# What this acyl carrier protein site asks of a nanobody

Target, an acyl carrier protein from Gammaproteobacteria (possibly one domain of it): MNSYEQSYQQTLQQLKEKLIELFELEEAELVADARLYQDLDIDSIDTVDLMVELKKHIGKDLSPKLFKDARTIDDVVKIIVEI

Starting design, a 126-residue nanobody: QVQLVESGGGLVQAGGSLRLSCAVSGRTGNFPTMGWFRQAPGKEREFVAGIALNGVTTYVADSAKGRFTISRDNAKNSVYLQMDSLKPEDTALYYCAASEAAGLYRAPEEGRYDYWGQGTQVTVSS

The predicted pose of the binder on its target:
Amino acid sequence: MNSYEQSYQQTLQQLKEKLIELFELEEAELVADARLYQDLDIDSIDTVDLMVELKKHIGKDLSPKLFKDARTIDDVVKIIVEI
Amino acid sequence: QVQLVESGGGLVQAGGSLRLSCAVSGRTGNFPTMGWFRQAPGKEREFVAGIALNGVTTYVADSAKGRFTISRDNAKNSVYLQMDSLKPEDTALYYCAASEAAGLYRAPEEGRYDYWGQGTQVTVSS
Repeated sequence: MNSYEQSYQQTLQQLKEKLIELFELEEAELVADARLYQDLDIDSIDTVDLMVELKKHIGKDLSPKLFKDARTIDDVVKIIVEI
Repeated sequence: QVQLVESGGGLVQAGGSLRLSCAVSGRTGNFPTMGWFRQAPGKEREFVAGIALNGVTTYVADSAKGRFTISRDNAKNSVYLQMDSLKPEDTALYYCAASEAAGLYRAPEEGRYDYWGQGTQVTVSS
């Protein structure tokens, strides 16, 4: 598994853990192409809460403008790996 | 006010190389996404390459793979395009572009870029 794939999988796992913790979602719902709003009922306010919690563990600047085009779990993970 | 200024264009023979530079001013930090686009006469502008804030994650158009390398120096707030094995069909005006959004999976989409340079001409003679 290359460095990018390791970072992606680690970030995906961290994101899933926080989604379950914060929004009482089930792991089965948390597929990569799940849409944050349409499939998981996560709105922009929820996204801010999520990023605040993720920042505690990831230590990256997760400001909302970085994510303005993100629509799925996969999108969020790829963006976090890029910054 | 943010400005993007390209340089390094010129006339080169087929098979030659050029290195384009893009200097960013008017912003205190680095853009999360930087890209290069090009437009040949009579054609639509097309994506060439994009690079993420981390300086490692890149996305290169199929027409440029293996020949062009995008890089960035965040300390200098600059982005580069190394173009090797140039062909006459690479002749175009090359633009630097920047976005406040991350996500290289959408780097080819012109509409996501907030700032554009004036372009630098690359002409490849046979």

Numbering is sequential along each chain, so it won't match standard antibody schemes.

## The site and the starting contacts

Acyl carrier proteins ferry growing acyl chains between the enzymes of fatty acid synthesis. The patch of interest here lies near the C-terminal end of the chain, from Lys65 to Ile83. It mixes helix and loop, and it mixes character: Asp69, Asp75 and Glu82 are acidic, Lys65, Lys68 and Lys78 are basic, and Leu66, Ile79, Val81 and Ile83 are greasy.

The nanobody covers it mostly with CDR2 and CDR3. In CDR2, Ala52 sits against target Glu82, Leu53 covers Ile83, and Asn54 hydrogen-bonds to the backbone of Val81 and Glu82. In CDR3, Glu100 forms a salt bridge with Lys65, Ala102 pairs backbone to backbone with Leu66, and the backbones of Gly103 and Leu104 hydrogen-bond to Glu82. Tyr105 rests on Asp75 and Lys78, while Arg106 and Arg112 both reach Asp69. In CDR1, Pro32 touches Leu66, and Arg27 sits uncomfortably near Lys65, which has the same charge.

Nothing here was measured in a lab: the structures are computed, and each effect is called from a structure prediction model's own score for the interface. Each mutant below is compared with the running best, which at first is the starting design.

## Position 112 and the CDR2 contact at 52

The first mutation is Arg112→Lys, late in CDR3. The mutant is expected to be a weaker binder, so the starting design stays the running best. Arg112 begins with a salt bridge to target Asp69. Lysine keeps the positive charge, yet the model can't settle on a reliable placement for this mutant. Charge alone therefore doesn't account for the result, and the contacts offer no clear reason.

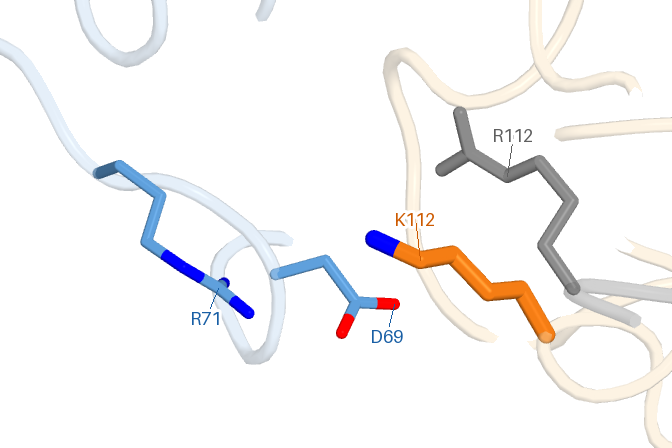
Close-up of Arg112→Lys with target residues Asp69 and Arg71; the old side chain is gray, the new one orange and the target blue. Here and below, any dashes link polar atoms that lie close in one sampled model; some don't hold up in repeat predictions, and the text doesn't count them.

Next comes Ala52→Lys, in CDR2. This is predicted to be strongly damaging and isn't kept. Ala52 is a small side chain resting against target Glu82. A lysine there might look attractive beside an acid, but the model finds no dependable pose for it. A likely reason is size: the long side chain probably doesn't fit where alanine sits close.

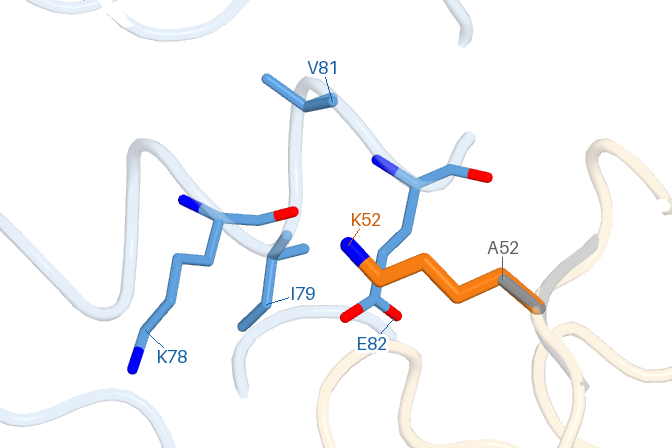
Close-up of Ala52→Lys, laid onto the earlier design's pose, with target residues Lys78, Ile79, Val81 and Glu82.

## Position 106, beside Asp69

Arg106→Ser trades a long charged side chain in CDR3 for a short polar one. Predicted binding is improved, and this mutant becomes the running best. Arg106 lay against target Asp69, whereas Ser106 has no lasting contact with the target. Elsewhere, Thr57 now rests on Glu82, while Asn54 gives up its side-chain hydrogen bond to the Glu82 backbone but keeps its other contacts. That is a mixed exchange, and it doesn't clearly explain the gain.

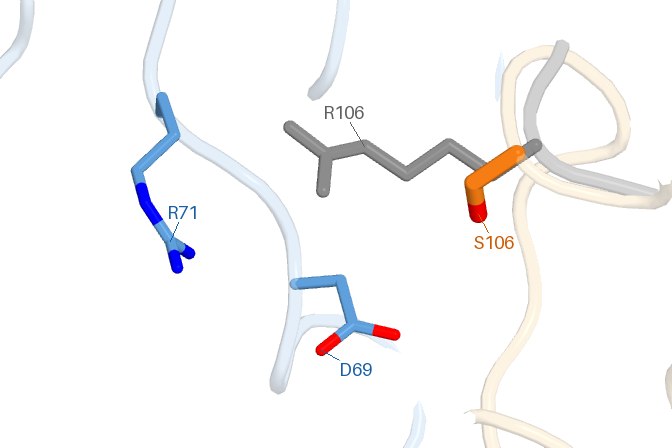
Close-up of Arg106→Ser with target residues Asp69 and Arg71.

The same position is then trimmed further with Ser106→Gly. The mutant is a much poorer predicted binder, and Ser106 stays. Neither residue holds a steady contact with the target, and Arg112 even picks up a salt bridge with Asp69 in the glycine version. The listed contacts don't explain the drop. They do show that an extra salt bridge is no guarantee of a better prediction.

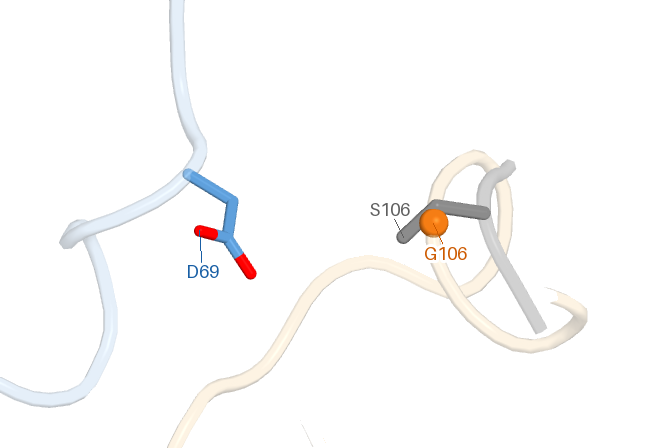
Close-up of Ser106→Gly with target residue Asp69.

## Asn54 and Gly103, facing the end of the helix

Asn54→Ile puts a greasy, branched side chain into CDR2. It is expected to be a far weaker binder and is dropped. Asn54 uses its side chain to hydrogen-bond to the backbone of target Val81, pairs backbone to backbone with Glu82, and also rests against Glu82. With isoleucine, no trustworthy pose emerges. Isoleucine's side chain can't hydrogen-bond, so losing that polar link to Val81 is a plausible cause.

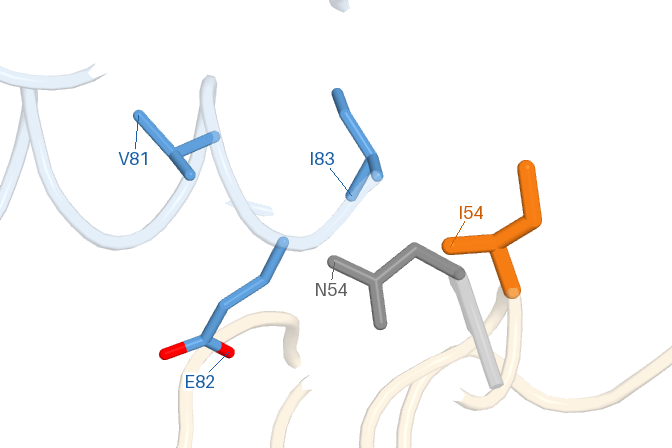
Close-up of Asn54→Ile, laid onto the earlier design's pose, with target residues Val81, Glu82 and Ile83.

Gly103→Thr adds a side chain where CDR3 had none. Predicted binding is sharply reduced, and the running best is unchanged. The backbone of Gly103 hydrogen-bonds to target Glu82, a contact that needs the loop to come close. The threonine mutant has no pose the model trusts. The added bulk probably gets in the way of that approach.

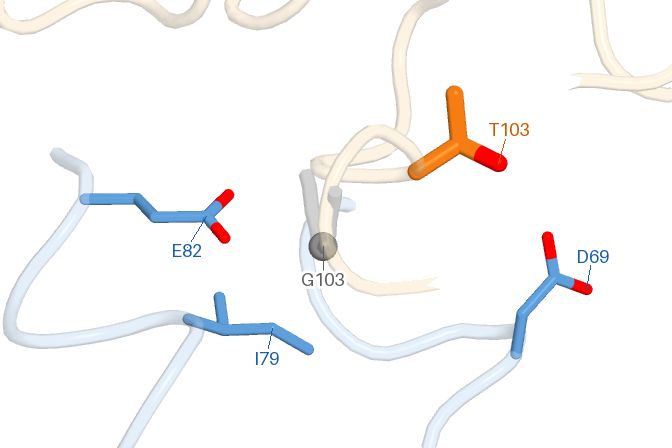
Close-up of Gly103→Thr with target residues Asp69, Ile79 and Glu82.

Gly103→Ala is the smallest possible step up from glycine. Even so, this mutant is predicted to be badly damaged, and Gly103 remains. Ala103 only grazes Glu82, and its backbone hydrogen bond is gone. Glu100 gains packing on Lys65, and Leu104 gains packing on Asp75 and Ile79. Against that, Asn54 loses its hydrogen bond to the Val81 backbone, Thr57 leaves Glu82, and Ala102 leaves Leu66. It seems that even one methyl group is too much at this spot.

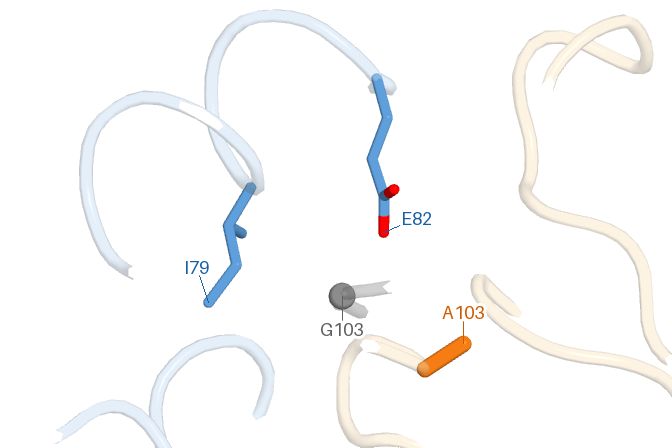
Close-up of Gly103→Ala with target residues Ile79 and Glu82.

## Positions 52 and 105

Ala52→Ile returns to CDR2, this time with an uncharged side chain. The mutant is a far poorer predicted binder and goes no further. The alanine's snug contact with target Glu82 is replaced by a placement the model has no confidence in. Isoleucine is bulkier than alanine and, unlike lysine, carries no charge, so size is the simplest reading that covers both mutants.

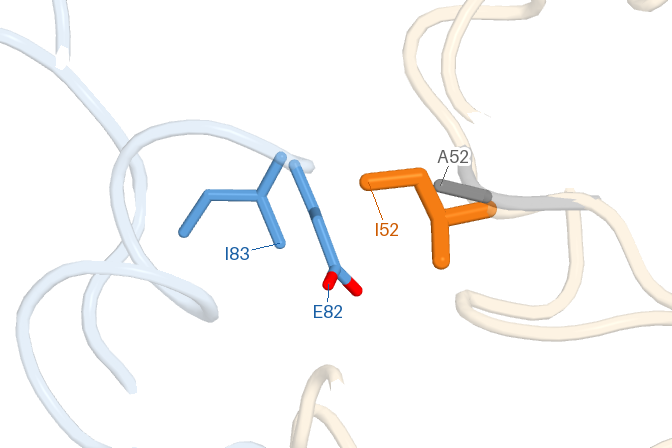
Close-up of Ala52→Ile, laid onto the earlier design's pose, with target residues Glu82 and Ile83.

Tyr105→Phe removes a single hydroxyl from an aromatic ring in CDR3. It is predicted to be highly advantageous, and it becomes the running best. Tyr105 was resting on target Asp75 and Ile79; Phe105 keeps both and adds Asp69. Around it, Ser106 now hydrogen-bonds to Asp69, and Arg112 forms a salt bridge with the same residue. The likely reason is that the ring suits this surface better without its polar group.

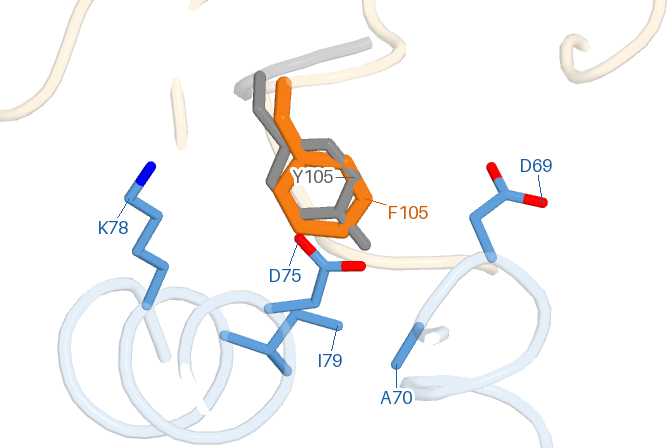
Close-up of Tyr105→Phe with target residues Asp69, Ala70, Asp75, Lys78 and Ile79.

Phe105→Thr takes the ring away altogether. Binding is predicted to fall a long way, and Phe105 is kept. Thr105 makes only slight contact with target Asp75 and Lys78, where the phenylalanine had covered Asp69, Asp75 and Ile79. Ser106 also loses its hydrogen bond to Asp69. A small side chain probably can't fill the space the ring occupied.

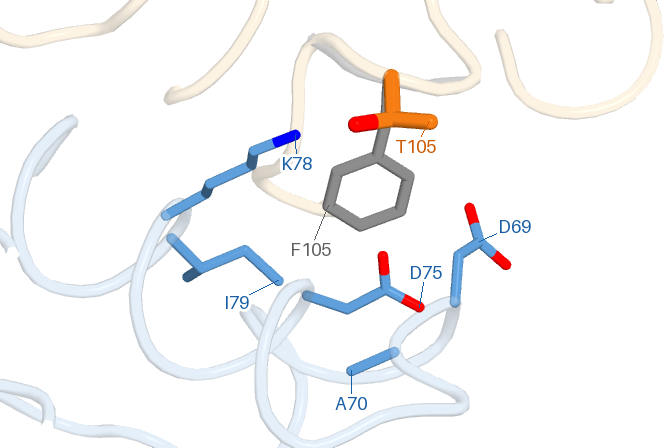
Close-up of Phe105→Thr with target residues Asp69, Ala70, Asp75, Lys78 and Ile79.

Ala52→Tyr tests an aromatic side chain in CDR2. This one, too, is expected to be a much weaker binder, and Ala52 stays. Once again the contact with target Glu82 gives way to an unreliable pose. Lysine, isoleucine and tyrosine differ in charge, polarity and shape; what they share is being much larger than alanine.

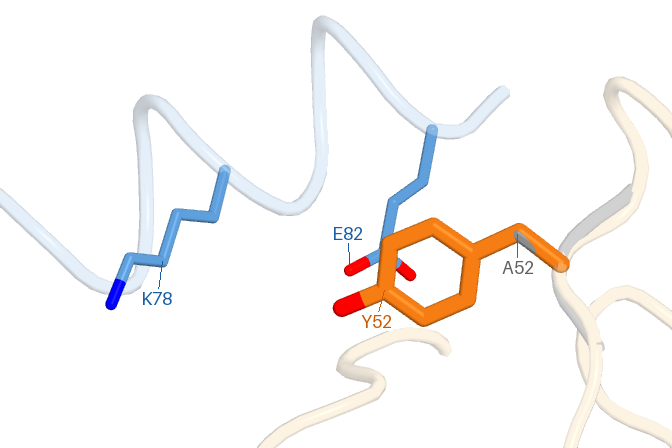
Close-up of Ala52→Tyr, laid onto the earlier design's pose, with target residues Lys78 and Glu82.

Phe105→Asn swaps the ring for a compact polar group. The mutant is a poorer predicted binder, though its drop is less severe than the threonine's, and it isn't adopted. Asn105 hydrogen-bonds to target Asp74, Asp75 and Lys78, but the packing on Asp69, Asp75 and Ile79 disappears, as does Ser106's hydrogen bond to Asp69. The new polar contacts apparently don't make up for the lost aromatic surface.

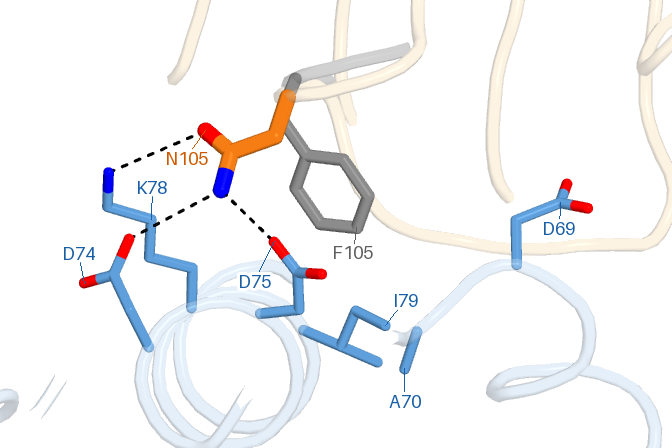
Close-up of Phe105→Asn with target residues Asp69, Ala70, Asp74, Asp75, Lys78 and Ile79.

## Positions 112, 105 and 103

Arg112→Lys appears again, now in a nanobody that carries Phe105 and Ser106. Here predicted binding is improved, and the mutant becomes the running best. Lys112 keeps the salt bridge to target Asp69 that Arg112 was making, so the contacts show continuity but not the source of the gain. The same mutation was unfavorable in the starting design, so its effect depends on its surroundings. Whether residue 105, residue 106 or both make the difference isn't isolated.

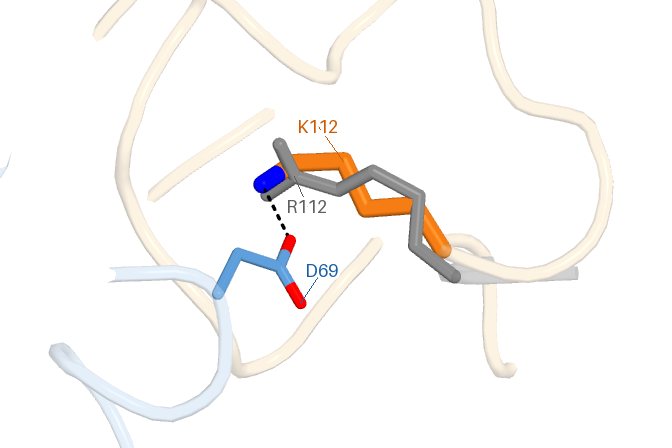
Close-up of Arg112→Lys with target residue Asp69.

Phe105→Tyr puts the hydroxyl back. The mutant is predicted to be strongly damaging, and Phe105 holds its place. Tyr105 still packs on target Asp69, Asp75 and Ile79, and it adds side-chain hydrogen bonds to the backbone of Asp69 and Ala70. Ser106, however, no longer packs on Asp69. As with the earlier exchange at this position, the ring without the polar group is preferred, even though the tyrosine has more contacts of its own.

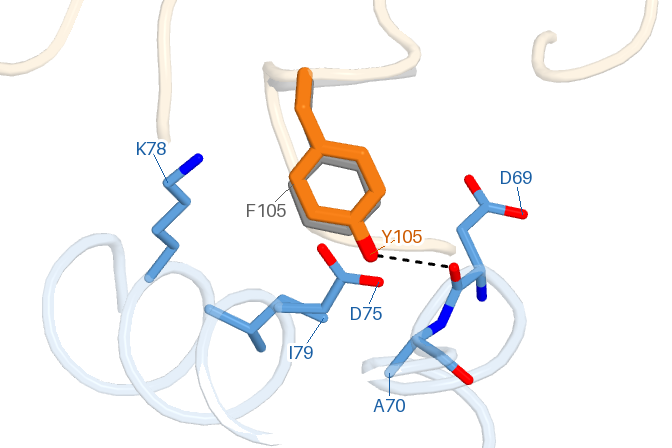
Close-up of Phe105→Tyr with target residues Asp69, Ala70, Asp75, Lys78 and Ile79.

Gly103→Lys places a long, charged side chain at the tight CDR3 glycine. Predicted binding is greatly reduced, and the glycine remains. Its backbone hydrogen bond to target Glu82 isn't replaced by anything reliable, since the model can't place this mutant with confidence. Threonine, alanine and lysine all add bulk here, and all do badly.

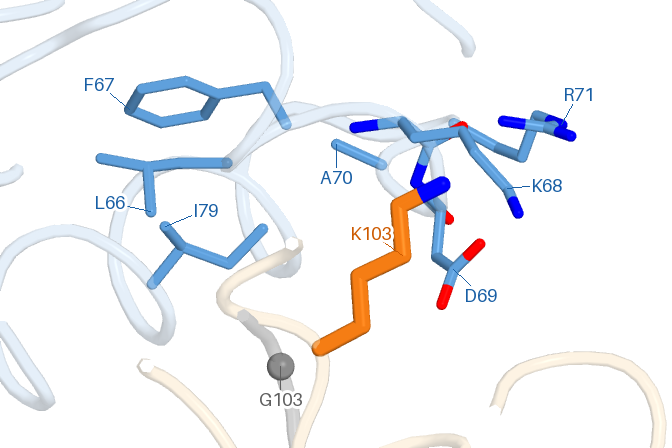
Close-up of Gly103→Lys, laid onto the earlier design's pose, with target residues Leu66, Phe67, Lys68, Asp69, Ala70, Arg71 and Ile79.

Phe105→Arg offers a positive charge to an acidic neighborhood. It is a far poorer predicted binder, so the running best stands. Arg105 does form a salt bridge with target Asp75 and a side-chain hydrogen bond to the Asp69 backbone, but it also comes near Arg71, which has the same charge. Packing on Ile79 is lost, along with the hydrogen bonds from Asn54 to Val81 and from Gly103 and Leu104 to Glu82. The salt bridge probably costs more than it returns.

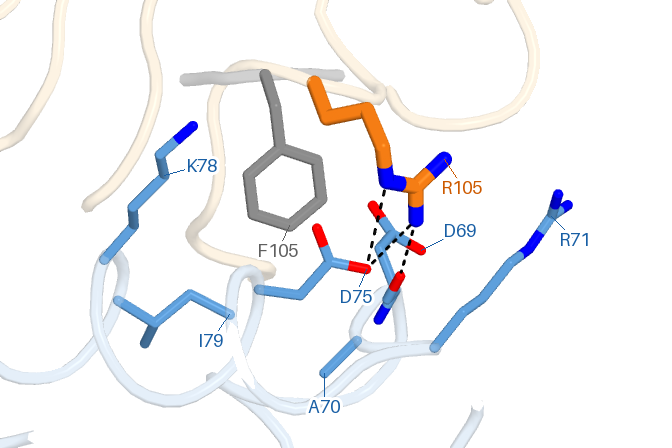
Close-up of Phe105→Arg with target residues Asp69, Ala70, Arg71, Asp75, Lys78 and Ile79.

## The small residues at 102 and 101

Ala102→Phe places a large ring in the middle of CDR3. The mutant is expected to be a much weaker binder and is rejected. Ala102 pairs backbone to backbone with target Leu66 and packs on Leu66 and Ile79. Phe102 packs on Ile79, Glu82 and Ile83 instead, and the whole nanobody shifts. Pro32 loses Leu66, while Thr57 leaves Glu82 for Tyr4. The ring is probably too big for the original arrangement, and the greasy contacts it gains don't compensate.

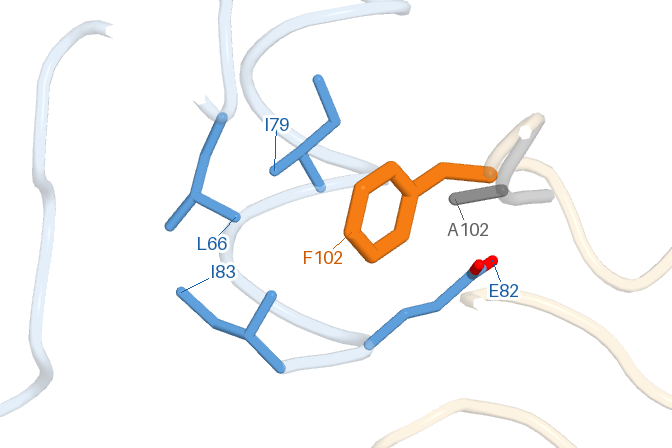
Close-up of Ala102→Phe, the old binder laid onto the new pose, with target residues Leu66, Ile79, Glu82 and Ile83.

Ala101→Leu enlarges the neighboring residue. This is also predicted to be severely damaging, and Ala101 stays. Ala101 has only light contact with target Lys65, Leu66, Lys68 and Asp69; Leu101 packs on Lys68. Arg27 moves out of its awkward closeness to Lys65, which ought to help, but Ala102 loses its packing on Leu66. The larger side chain may be disturbing its neighbor.

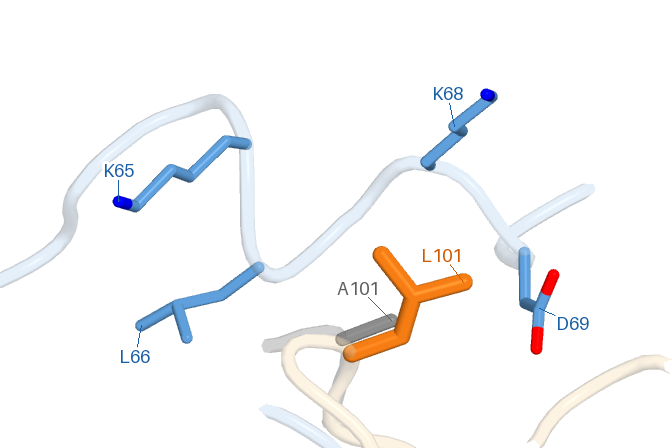
Close-up of Ala101→Leu with target residues Lys65, Leu66, Lys68 and Asp69.

## The overall best and what the site wants

The best design overall is the running best at this point, the starting nanobody with Arg106→Ser, Tyr105→Phe and Arg112→Lys. It is expected to be a much stronger binder than the start, and its pose is predicted with confidence.

Final design: QVQLVESGGGLVQAGGSLRLSCAVSGRTGNFPTMGWFRQAPGKEREFVAGIALNGVTTYVADSAKGRFTISRDNAKNSVYLQMDSLKPEDTALYYCAASEAAGLFSAPEEGKYDYWGQGTQVTVSS

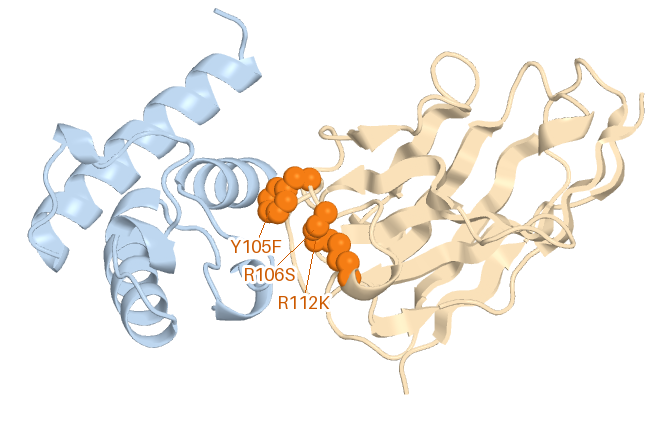
The whole final complex, with the target in pale blue, the binder in pale orange and the side chains that differ from the start shown as orange spheres.

The predictions favor close contact from small residues, with one well-placed aromatic ring. Ala52 against target Glu82 should stay small, since lysine, isoleucine and tyrosine all fail there. Gly103 should stay glycine, because even alanine costs its backbone hydrogen bond to Glu82. Ala101 and Ala102 also look best left small, though each was tested with only one larger residue.

Position 105 wants a ring without a polar group, to cover Asp69, Asp75 and Ile79. Phenylalanine is preferred to tyrosine in both directions tested, and to threonine, asparagine and arginine. New hydrogen bonds or a salt bridge there don't rescue the prediction.

Position 54 favors asparagine, whose side chain reaches the Val81 backbone, over isoleucine, the only alternative tried. Position 106 favors serine over both arginine and glycine, for reasons the contacts leave open. At 112 a positive charge can pair with Asp69, and lysine is preferred once Phe105 and Ser106 are present, but not in the original design.

What to avoid, then, is bulk where the loops sit close, and charge or polarity in place of the ring at 105. Judge a mutation by the whole interface, not by the single contact it adds, and retest it when its neighbors change.